Target, an acyl carrier protein from Nocardiaceae: MSETLAGVADIATAFGSATGISRDLRPDDSLTKDLGIDSIASIEMMGLLESRFGVNLIDNPRIVGTETVLQLVDLINDLQTGRVA

Starting antibody Fv: VH: QVQLVQSGAEVKKPGSSVKVSCKASGGTSRGITNSWVRQAPGQGLEWMGGILHLFGTTNYAQKFQGRVTITADESTSTAYMELSSLRSEDTAVYYCARKSIDRDSEDPSRPHIKEIWGQGTTVTVSS VL: QSALTQPASVSASPGQSITISCTGTSSDVGGENYVSWYQQHPGKAPKLLIFDVNKRASGVSHRFSGSKSGNTASLTISGLQAEDEADYYCASKASGDDEVFGTGTKVTVL

The two are predicted to dock like this:
């Protein structure tokens, strides 16, 4: 059973932990173009979010289509409410 | 364990192109990135570019922009690097490297990075 | 962007500790950018030792540690052993999306 839904602030926290950069994120910010995450930062961010929300992002094929902060939030929440989608 | 096997050595003329392959075998986890690094004889390591499979993005070092193309075929677990307009200074060993998450780490609160490298492909450009 | 600056060579006797420096700028090594360290034996591919400044890669001995202060990252090898004789490279994210390696340091075990 899901205990917590993700929001933009949770993505910002994971981004800050992975990159050391503290900034407000917009729902439409592109993960690669606007936030500029690279290979190490992307691995760390996704791992932190997986641990925080109890979901699998890195091995889930749906991650490939994720471009924006909001899309990542929606994916996490969908995975939590569906459990095993 | 996952291994990366690269295509064999190549001898090329200036002005031609080379395409190096890098096949991953073994393991059950998706690779997250494939990177290409070269090393000229007696020189240091030089990053050329890479592909981030997680989001389907590709980045190239500015020095190689316009001459290098990095691609991947997930169905065969093979990455490719093609370098065009070859010059003598492109003579080097070309390495591929793959990063993935190590879920067996002793610190479950922080993911560990596992990185493996291919054996290298020697490309010699001579007139 | 130029390669990150490392000493050309460092040597010490077995059991001693050595530190290899890697100096860049505020746009690469400095600030919040990651730093990695690689070991390369002659004729072999590089091996990742340290990522994200101070995290050991899987299977890497606790004898290897990393740190960063200002625009300089450091790799420390304690309890030096003969098999540690190799070339060592730092790497960092450069300005923009580029990555950059250091000039390399040859470690000799006396």
């Amino acid at each position: 059973m899901s205990e917590t839904l993700a929001g933009v602030a949770d993505i910002a926290t994971a981004f800050g932990s992975a990159t050391g950069i503290s900034r407000d994120l917009r729902p439409d910010d592109s993960l690669t173009k606007d936030l500029g995450i690279d290979s190490i930062a992307s691995i760390e961010m996704m791992g932190l979010l997986e641990s925080r929300f109890g979901v699998n992002l890195i091995d889930n094929p749906r991650i490939v289509g994720t471009e924006t902060v909001l899309q990542l939030v929606d994916l996490i929440n969908d995975l939590q409410t569906g459990r095993v989608a | 364990q996952v291994q990366l096997v690269q295509s064999g050595a190549e001898v090329k003329k200036p002005g031609s192109s080379v395409k190096v392959s890098c096949k991953a075998s073994g393991g059950t986890s998706r690779g997250i990135t494939n990177s290409w690094v070269r090393q000229a004889p007696g020189q240091g390591l030089e990053w050329m570019g890479g592909i981030l499979h997680l989001f389907g993005t590709t980045n190239y070092a500015q020095k190689f922009q316009g001459r290098v193309t990095i691609t991947a075929d997930e169905s065969t677990s093979t990455a490719y690097m093609e370098l065009s307009s070859l010059r003598s200074e492109d003579t080097a060993v070309y390495y591929c490297a793959r990063k993935s998450i190590d879920r067996d780490s002793e610190d479950p609160s922080r993911p560990h990075i596992k990185e493996i490298w291919g054996q290298g492909t020697t490309v010699t450009v001579s007139s | 962007q130029s390669a990150l600056t490392q000493p050309a060579s460092v040597s010490a006797s077995p059991g001693q500790s050595i530190t290899i420096s890697c100096t860049g700028t505020s746009s690469d090594v400095g600030g919040e950018n990651y730093v990695s360290w690689y070991q390369q034996h002659p004729g072999k591919a590089p091996k990742l030792l340290i990522f994200d400044v101070n995290k050991r890669a899987s299977g890497v001995s606790h004898r290897f540690s990393g740190s960063k202060s200002g625009n300089t990252a450091s790799l420390t090898i304690s309890g030096l052993q003969a098999e540690d004789e190799a070339d060592y490279y730092c790497a960092s994210k450069a300005s923009g999306d580029d990555e950059v390696f250091g000039t390399g340091t040859k470690v000799t075990v006396l």

The starting Fv sat over the target helix bearing Ser39, Ile40 and Ile43 and its neighboring loops, where hydrophobic side chains lay beside the acidic Asp38, Glu44, Glu50 and Asp59. Every structure and binding effect here was computed, not measured. Numbering is sequential along each chain. Antibody residues are marked VH or VL, and unmarked ones belong to the target.

## Design 1: VH 54, 55 and 103

What VH leucine 54 to valine, phenylalanine 55 to tyrosine and arginine 103 to asparagine did to predicted binding was weaken it. In the starting baseline, VH Leu54 and Phe55 of CDR-H2 covered a largely hydrophobic patch including Leu31, Ile37, Met46 and Ile63, while VH Arg103 paired with Glu50 and Asp59. The variant had no reliable pose, so its contacts could not explain the loss.

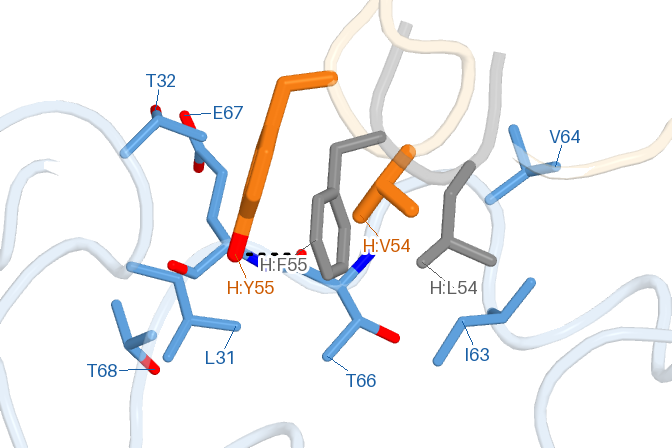
VH leucine 54 to valine and phenylalanine 55 to tyrosine near Leu31, Thr32 and Ile63, with old side chains gray, new ones orange and target residues blue. Each close-up shows one of several predicted models, with close polar atoms joined by dashes; a bond that most other predictions lack is treated as absent in the text.

## Design 2: VH 109 and VL 36

With VH serine 109 to threonine and VL serine 36 to alanine, the modelled Fv gripped the target about the same. VH Thr109 only grazed Leu48, as the serine had, and VL Ala36 gave up a faint touch on Ile40. These conservative changes at marginal contacts were not kept.

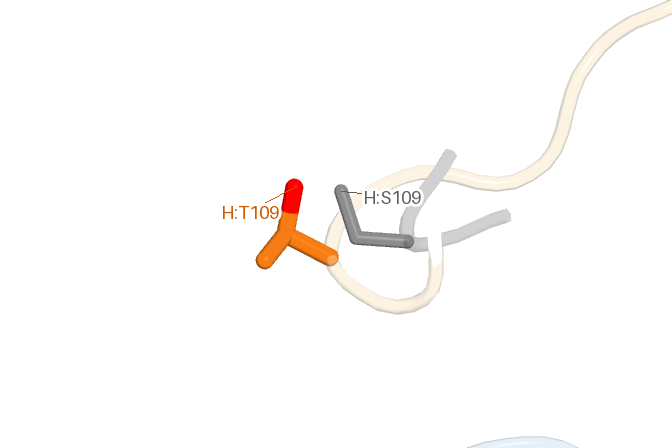
VH serine 109 to threonine, with no target residue near enough to draw.

## Design 3: VH 108 and 109

The variant with VH proline 108 to arginine and serine 109 to alanine may well have bound more tightly than the baseline, by prediction. In CDR-H3, VH Pro108 had made no lasting contact, whereas VH Arg108 formed salt bridges with Glu50 and Asp59. VH Ala109 packed against Leu48. Charge pairing and nonpolar packing could each have helped, and both substitutions entered the baseline.

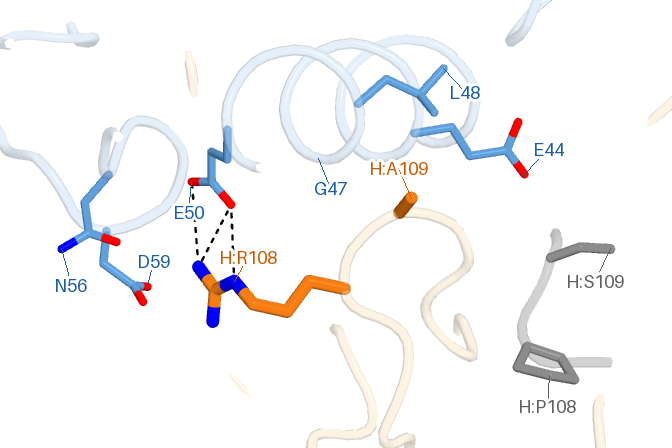
VH proline 108 to arginine and serine 109 to alanine near Leu48, Glu50 and Asp59, with the old Fv laid onto the new pose.

## Design 4: VH 55 and 56

The model suggested that VH phenylalanine 55 to leucine and glycine 56 to valine left affinity lower than before. VH Leu55 still met Leu31, Thr32 and Ile37, but lost Ser42, Ile63 and a backbone hydrogen bond to Gly65. VH Val56 packed on Val64, apparently without compensating. Leucine may have been too small to span the patch, and the baseline stood.

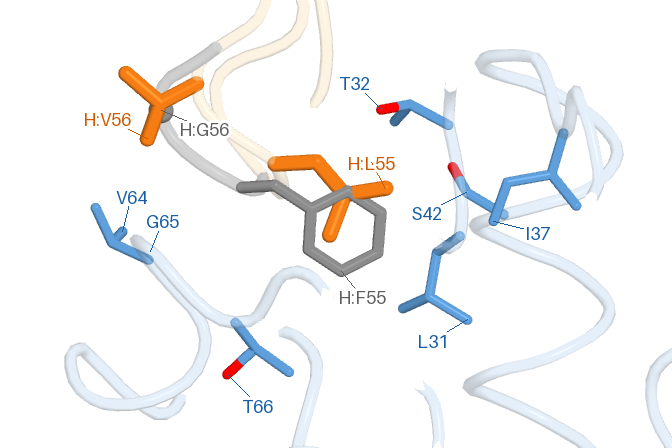
VH phenylalanine 55 to leucine and glycine 56 to valine beside Leu31, Ile37 and Val64.

## Design 5: VH 108 and 109

Carrying VH arginine 108 to serine and alanine 109 to serine, the Fv was expected to attach less firmly. Neither serine held a contact, so this part of the loop let go of Glu50, Asp59 and Leu48. VH Arg103 picked up Glu50, but seemingly could not cover the loss. The baseline kept its arginine and alanine.

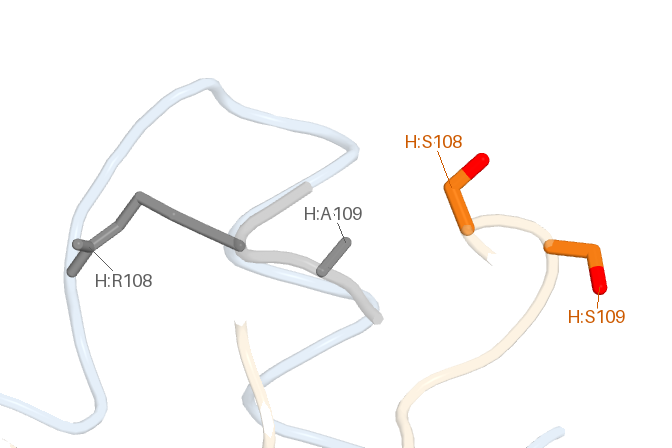
VH arginine 108 and alanine 109 to serine, with the old Fv laid onto the new pose and no target residue near enough to draw.

## Design 6: VH 54, 55 and 103

VH leucine 54 to tyrosine, phenylalanine 55 to histidine and arginine 103 to asparagine weakened predicted binding greatly and were discarded. No dependable pose emerged. VH Arg103 had no stable contact in this baseline, which cast suspicion on the CDR-H2 pair: more polar rings probably suited the surface around Met46 and Ile63 poorly.

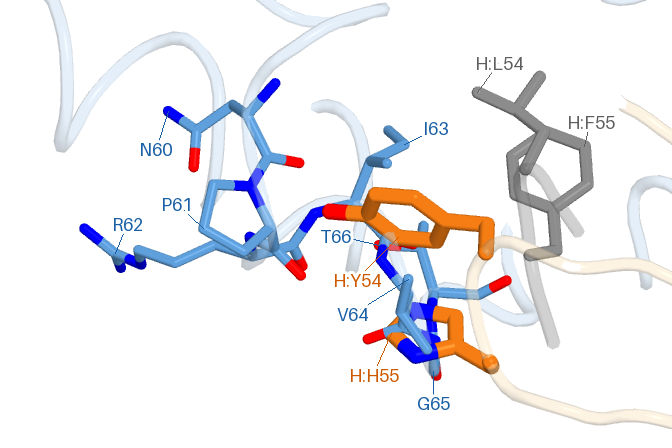
VH leucine 54 to tyrosine and phenylalanine 55 to histidine near Ile63, Val64 and Gly65, with the variant laid onto the earlier pose.

## Design 7: VH 32 and 55, VL 34

With VH isoleucine 32 to histidine, VH phenylalanine 55 to valine and VL tyrosine 34 to histidine, the modelled Fv gripped the target worse. The pose shifted, and VH Val55 met only Thr32 and Glu67, suggesting it was too short to anchor the loop. VH His32 traded Ile43 for Ile58, while VL His34 brushed Asp38 as the tyrosine had. None was retained.

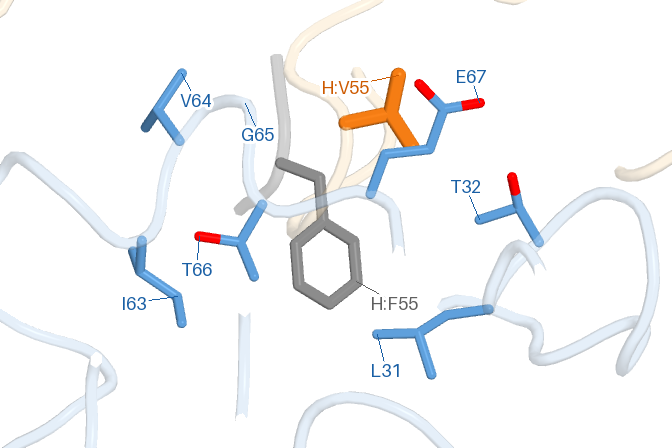
VH phenylalanine 55 to valine amid Leu31, Thr32, Ile63 and Glu67.

## Design 8: VL 93 and 97

The variant with VL lysine 93 to phenylalanine and aspartate 97 to isoleucine may well have bound less tightly, according to the prediction, and was set aside. In CDR-L3, VL Phe93 gained packing on Ile40 but removed a positive charge near Asp38. VL Ile97, like the aspartate, made no lasting contact. VH Phe55 also lost Ile63 and Gly65, which may have contributed.

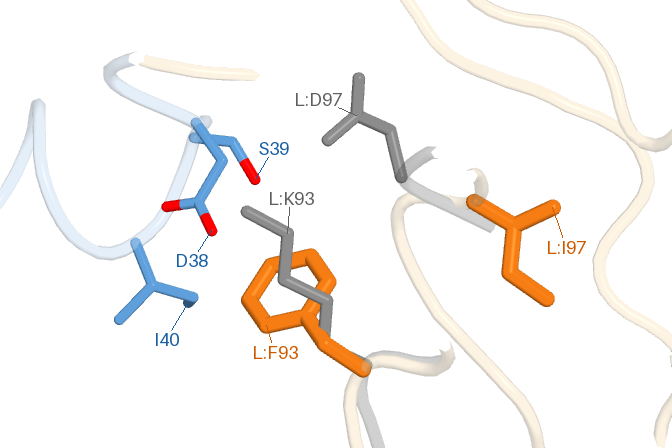
VL lysine 93 to phenylalanine and aspartate 97 to isoleucine, with Asp38, Ser39 and Ile40 drawn and the old Fv laid onto the new pose.

## Design 9: VH 31 and 111

The model suggested that VH glycine 31 to alanine and proline 111 to tyrosine left affinity higher than before. VH position 31 stayed clear of the target. VH Tyr111 packed on Ile43 as the proline had, perhaps covering more of the helix with its broad ring. Elsewhere VH Phe55 regained Met46, and VH Arg103 took over Glu50 from VH Arg108. The pair was carried forward, its separate effects unresolved.

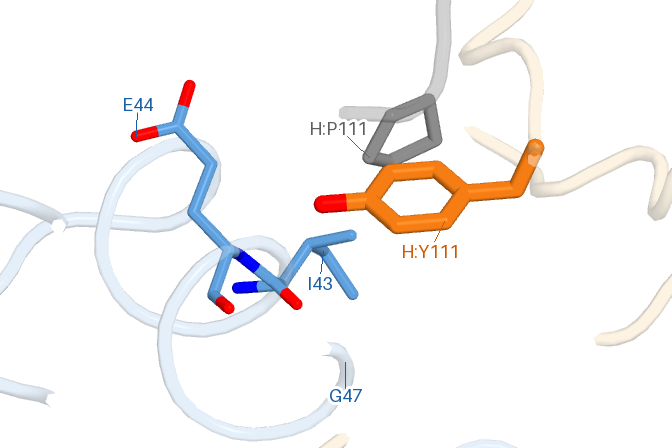
VH proline 111 to tyrosine beside Ile43, Glu44 and Gly47.

## Design 10: VH 99, 103 and 109

Carrying VH lysine 99 to threonine, arginine 103 to isoleucine and alanine 109 to serine, the Fv was predicted to attach less firmly. VH Thr99 lost light contact with Ser39 and Ile40, VH Ile103 exchanged the Glu50 salt bridge for packing on Ile58, and VH position 109 remained unengaged. Although VH Arg108 returned to Glu50, shedding positive charge against this acidic surface was probably costly. The baseline was unchanged.

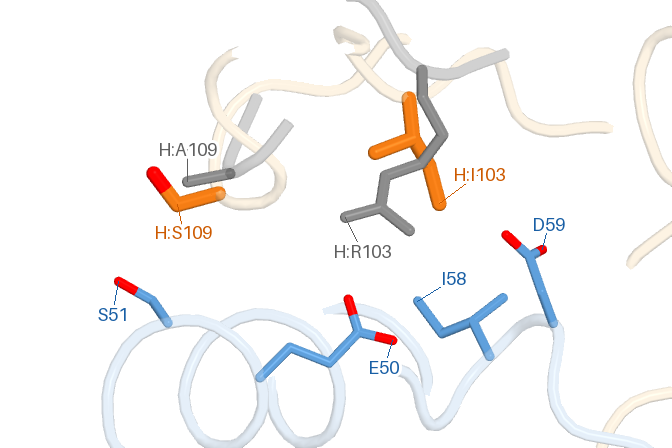
VH arginine 103 to isoleucine and alanine 109 to serine, with Glu50, Ile58 and Asp59 drawn.

## Design 11: VH 103, VL 34 and 97

What VH arginine 103 to lysine, VL tyrosine 34 to arginine and VL aspartate 97 to isoleucine did to computed binding was strengthen it. VH Lys103 preserved the Glu50 salt bridge. In CDR-L1, VL Arg34 kept the tyrosine's packing on Ile40 while pairing with Asp38 and Glu44, a plausible source of the gain. VL Ile97 only skimmed the target, but neighboring VL Gly96 gained a backbone hydrogen bond to Gly36. All three joined the baseline.

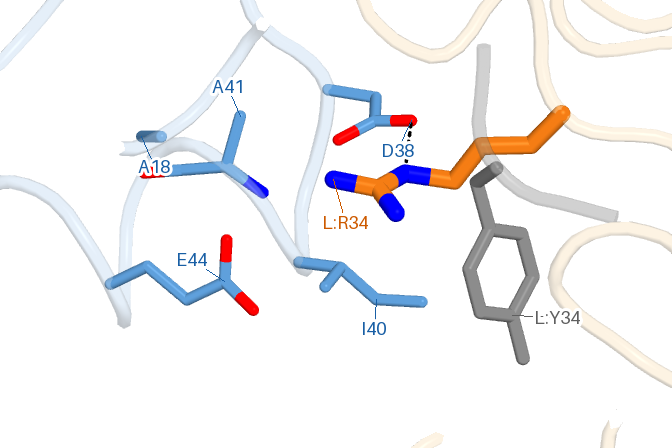
VL tyrosine 34 to arginine among Asp38, Ile40 and Glu44.

## Design 12: VH 56 and VL 97

With VH glycine 56 to leucine and VL isoleucine 97 to aspartate, the predicted grip was worse, and neither was kept. VH Leu56 packed on Val64, but VH Phe55 lost Met46 and its Gly65 hydrogen bond, hinting that bulk next door disturbed the loop. VL Asp97 lost faint contact with Ile37 and Ser39 and restored a negative charge against an acidic target.

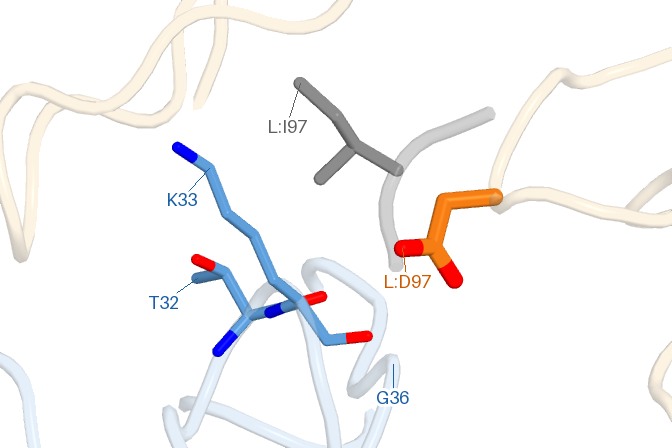
VL isoleucine 97 to aspartate near Thr32, Lys33 and Gly36, with the old Fv laid onto the new pose.

## Design 13: VH 56 and 111

The variant with VH glycine 56 to tyrosine and tyrosine 111 to glycine was predicted to bind far less tightly and was dropped. VH Tyr56 merely grazed Val64, as the glycine had. VH Gly111 gave up the packing on Ile43 and Glu44, and VH Ile101 also lost Ile43. Uncovering this helix was the likelier cause, though not an isolated one.

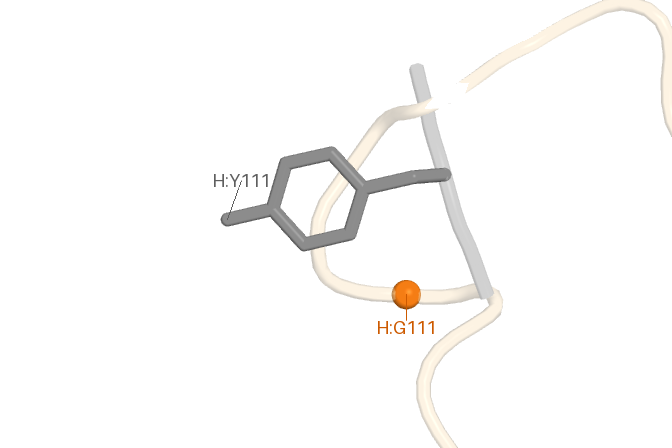
VH tyrosine 111 to glycine, with the old Fv laid onto the new pose and no target residue near enough to draw.

## Design 14: VH 52 and 107, VL 94

The model suggested that VH leucine 52 to phenylalanine, VH aspartate 107 to glycine and VL alanine 94 to leucine left affinity lower than before. VH Phe52 traded Ser39 for Thr32, Asp38 and Ser42, perhaps crowding VH Leu54, which lost Ser42. The other positions had no lasting contact before or after, so the cause remained unclear. The baseline stood.

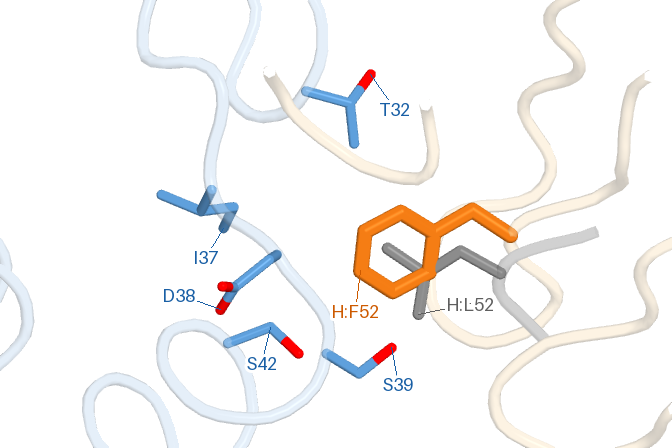
VH leucine 52 to phenylalanine beside Thr32, Asp38, Ser39 and Ser42.

## Design 15: VL 34, 97 and 99

Carrying VL arginine 34 to tyrosine, isoleucine 97 to aspartate and glutamate 99 to tryptophan, the Fv was expected to attach much less firmly. VL Tyr34 hydrogen-bonded to the Ala18 backbone and, like VL Trp99, packed on Asp38, but the salt bridges were gone. VL Asp97 made no stable contact, VL Gly96 lost Gly36, and VL Asp52 again lay near the like-charged Glu44. Packing apparently could not replace charge pairing, and the variant was not kept.

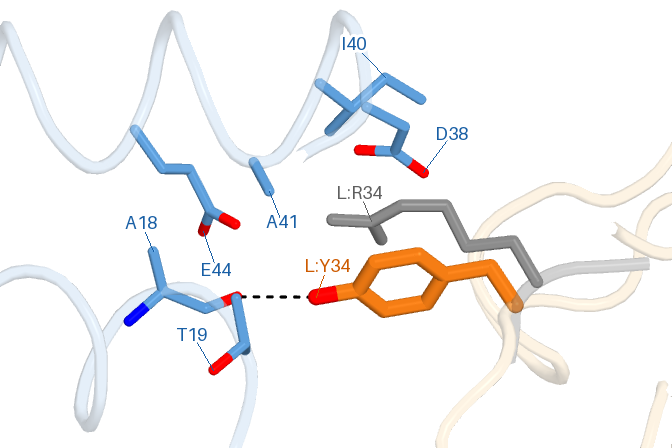
VL arginine 34 to tyrosine near Ala18, Asp38, Ile40 and Glu44.

## What the predictions favored

Design 11 was the best overall, with a confidently modelled interface and far stronger predicted binding than the start. It carried VH Ala31, Lys103, Arg108, Ala109 and Tyr111, with VL Arg34 and Ile97.

Its sequence: VH: QVQLVQSGAEVKKPGSSVKVSCKASGGTSRAITNSWVRQAPGQGLEWMGGILHLFGTTNYAQKFQGRVTITADESTSTAYMELSSLRSEDTAVYYCARKSIDKDSEDRARYHIKEIWGQGTTVTVSS VL: QSALTQPASVSASPGQSITISCTGTSSDVGGENRVSWYQQHPGKAPKLLIFDVNKRASGVSHRFSGSKSGNTASLTISGLQAEDEADYYCASKASGIDEVFGTGTKVTVL

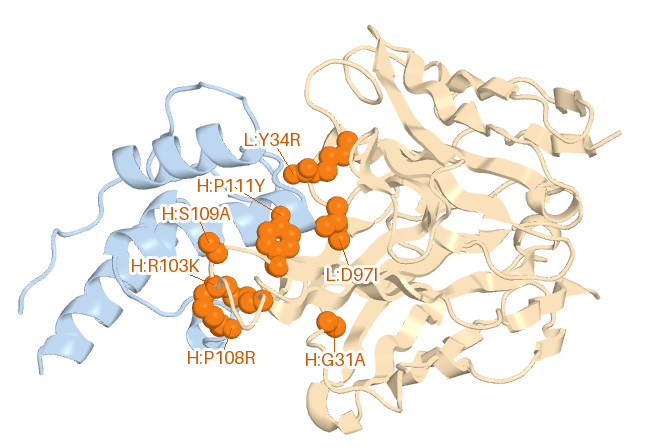
The final complex, with the target pale blue, the Fv pale orange and side chains differing from the start as orange spheres.

The predictions favored a hydrophobic center edged with positive charge. VH Leu54 and Phe55 covered the patch around Leu31, Ile37, Met46 and Ile63, while VH Ile32, Ile101, Tyr111 and Ile113 supplied nonpolar or aromatic packing on Ile40 and Ile43. The acidic residues suited long basic side chains: VL Arg34 for Asp38 and Glu44, and VH Lys103 for Glu50. VH Lys99 hydrogen-bonded to Ser39. VH Arg108 and Ala109 were favored together, though neither held a contact in the final model.

Since substitutions always came in groups, single-position lessons remained inferences. The predictions argued against smaller or more polar residues at VH 55, bulk at VH 56, glycine at VH 111, and trading away positive charge near the target's acids, even for new packing.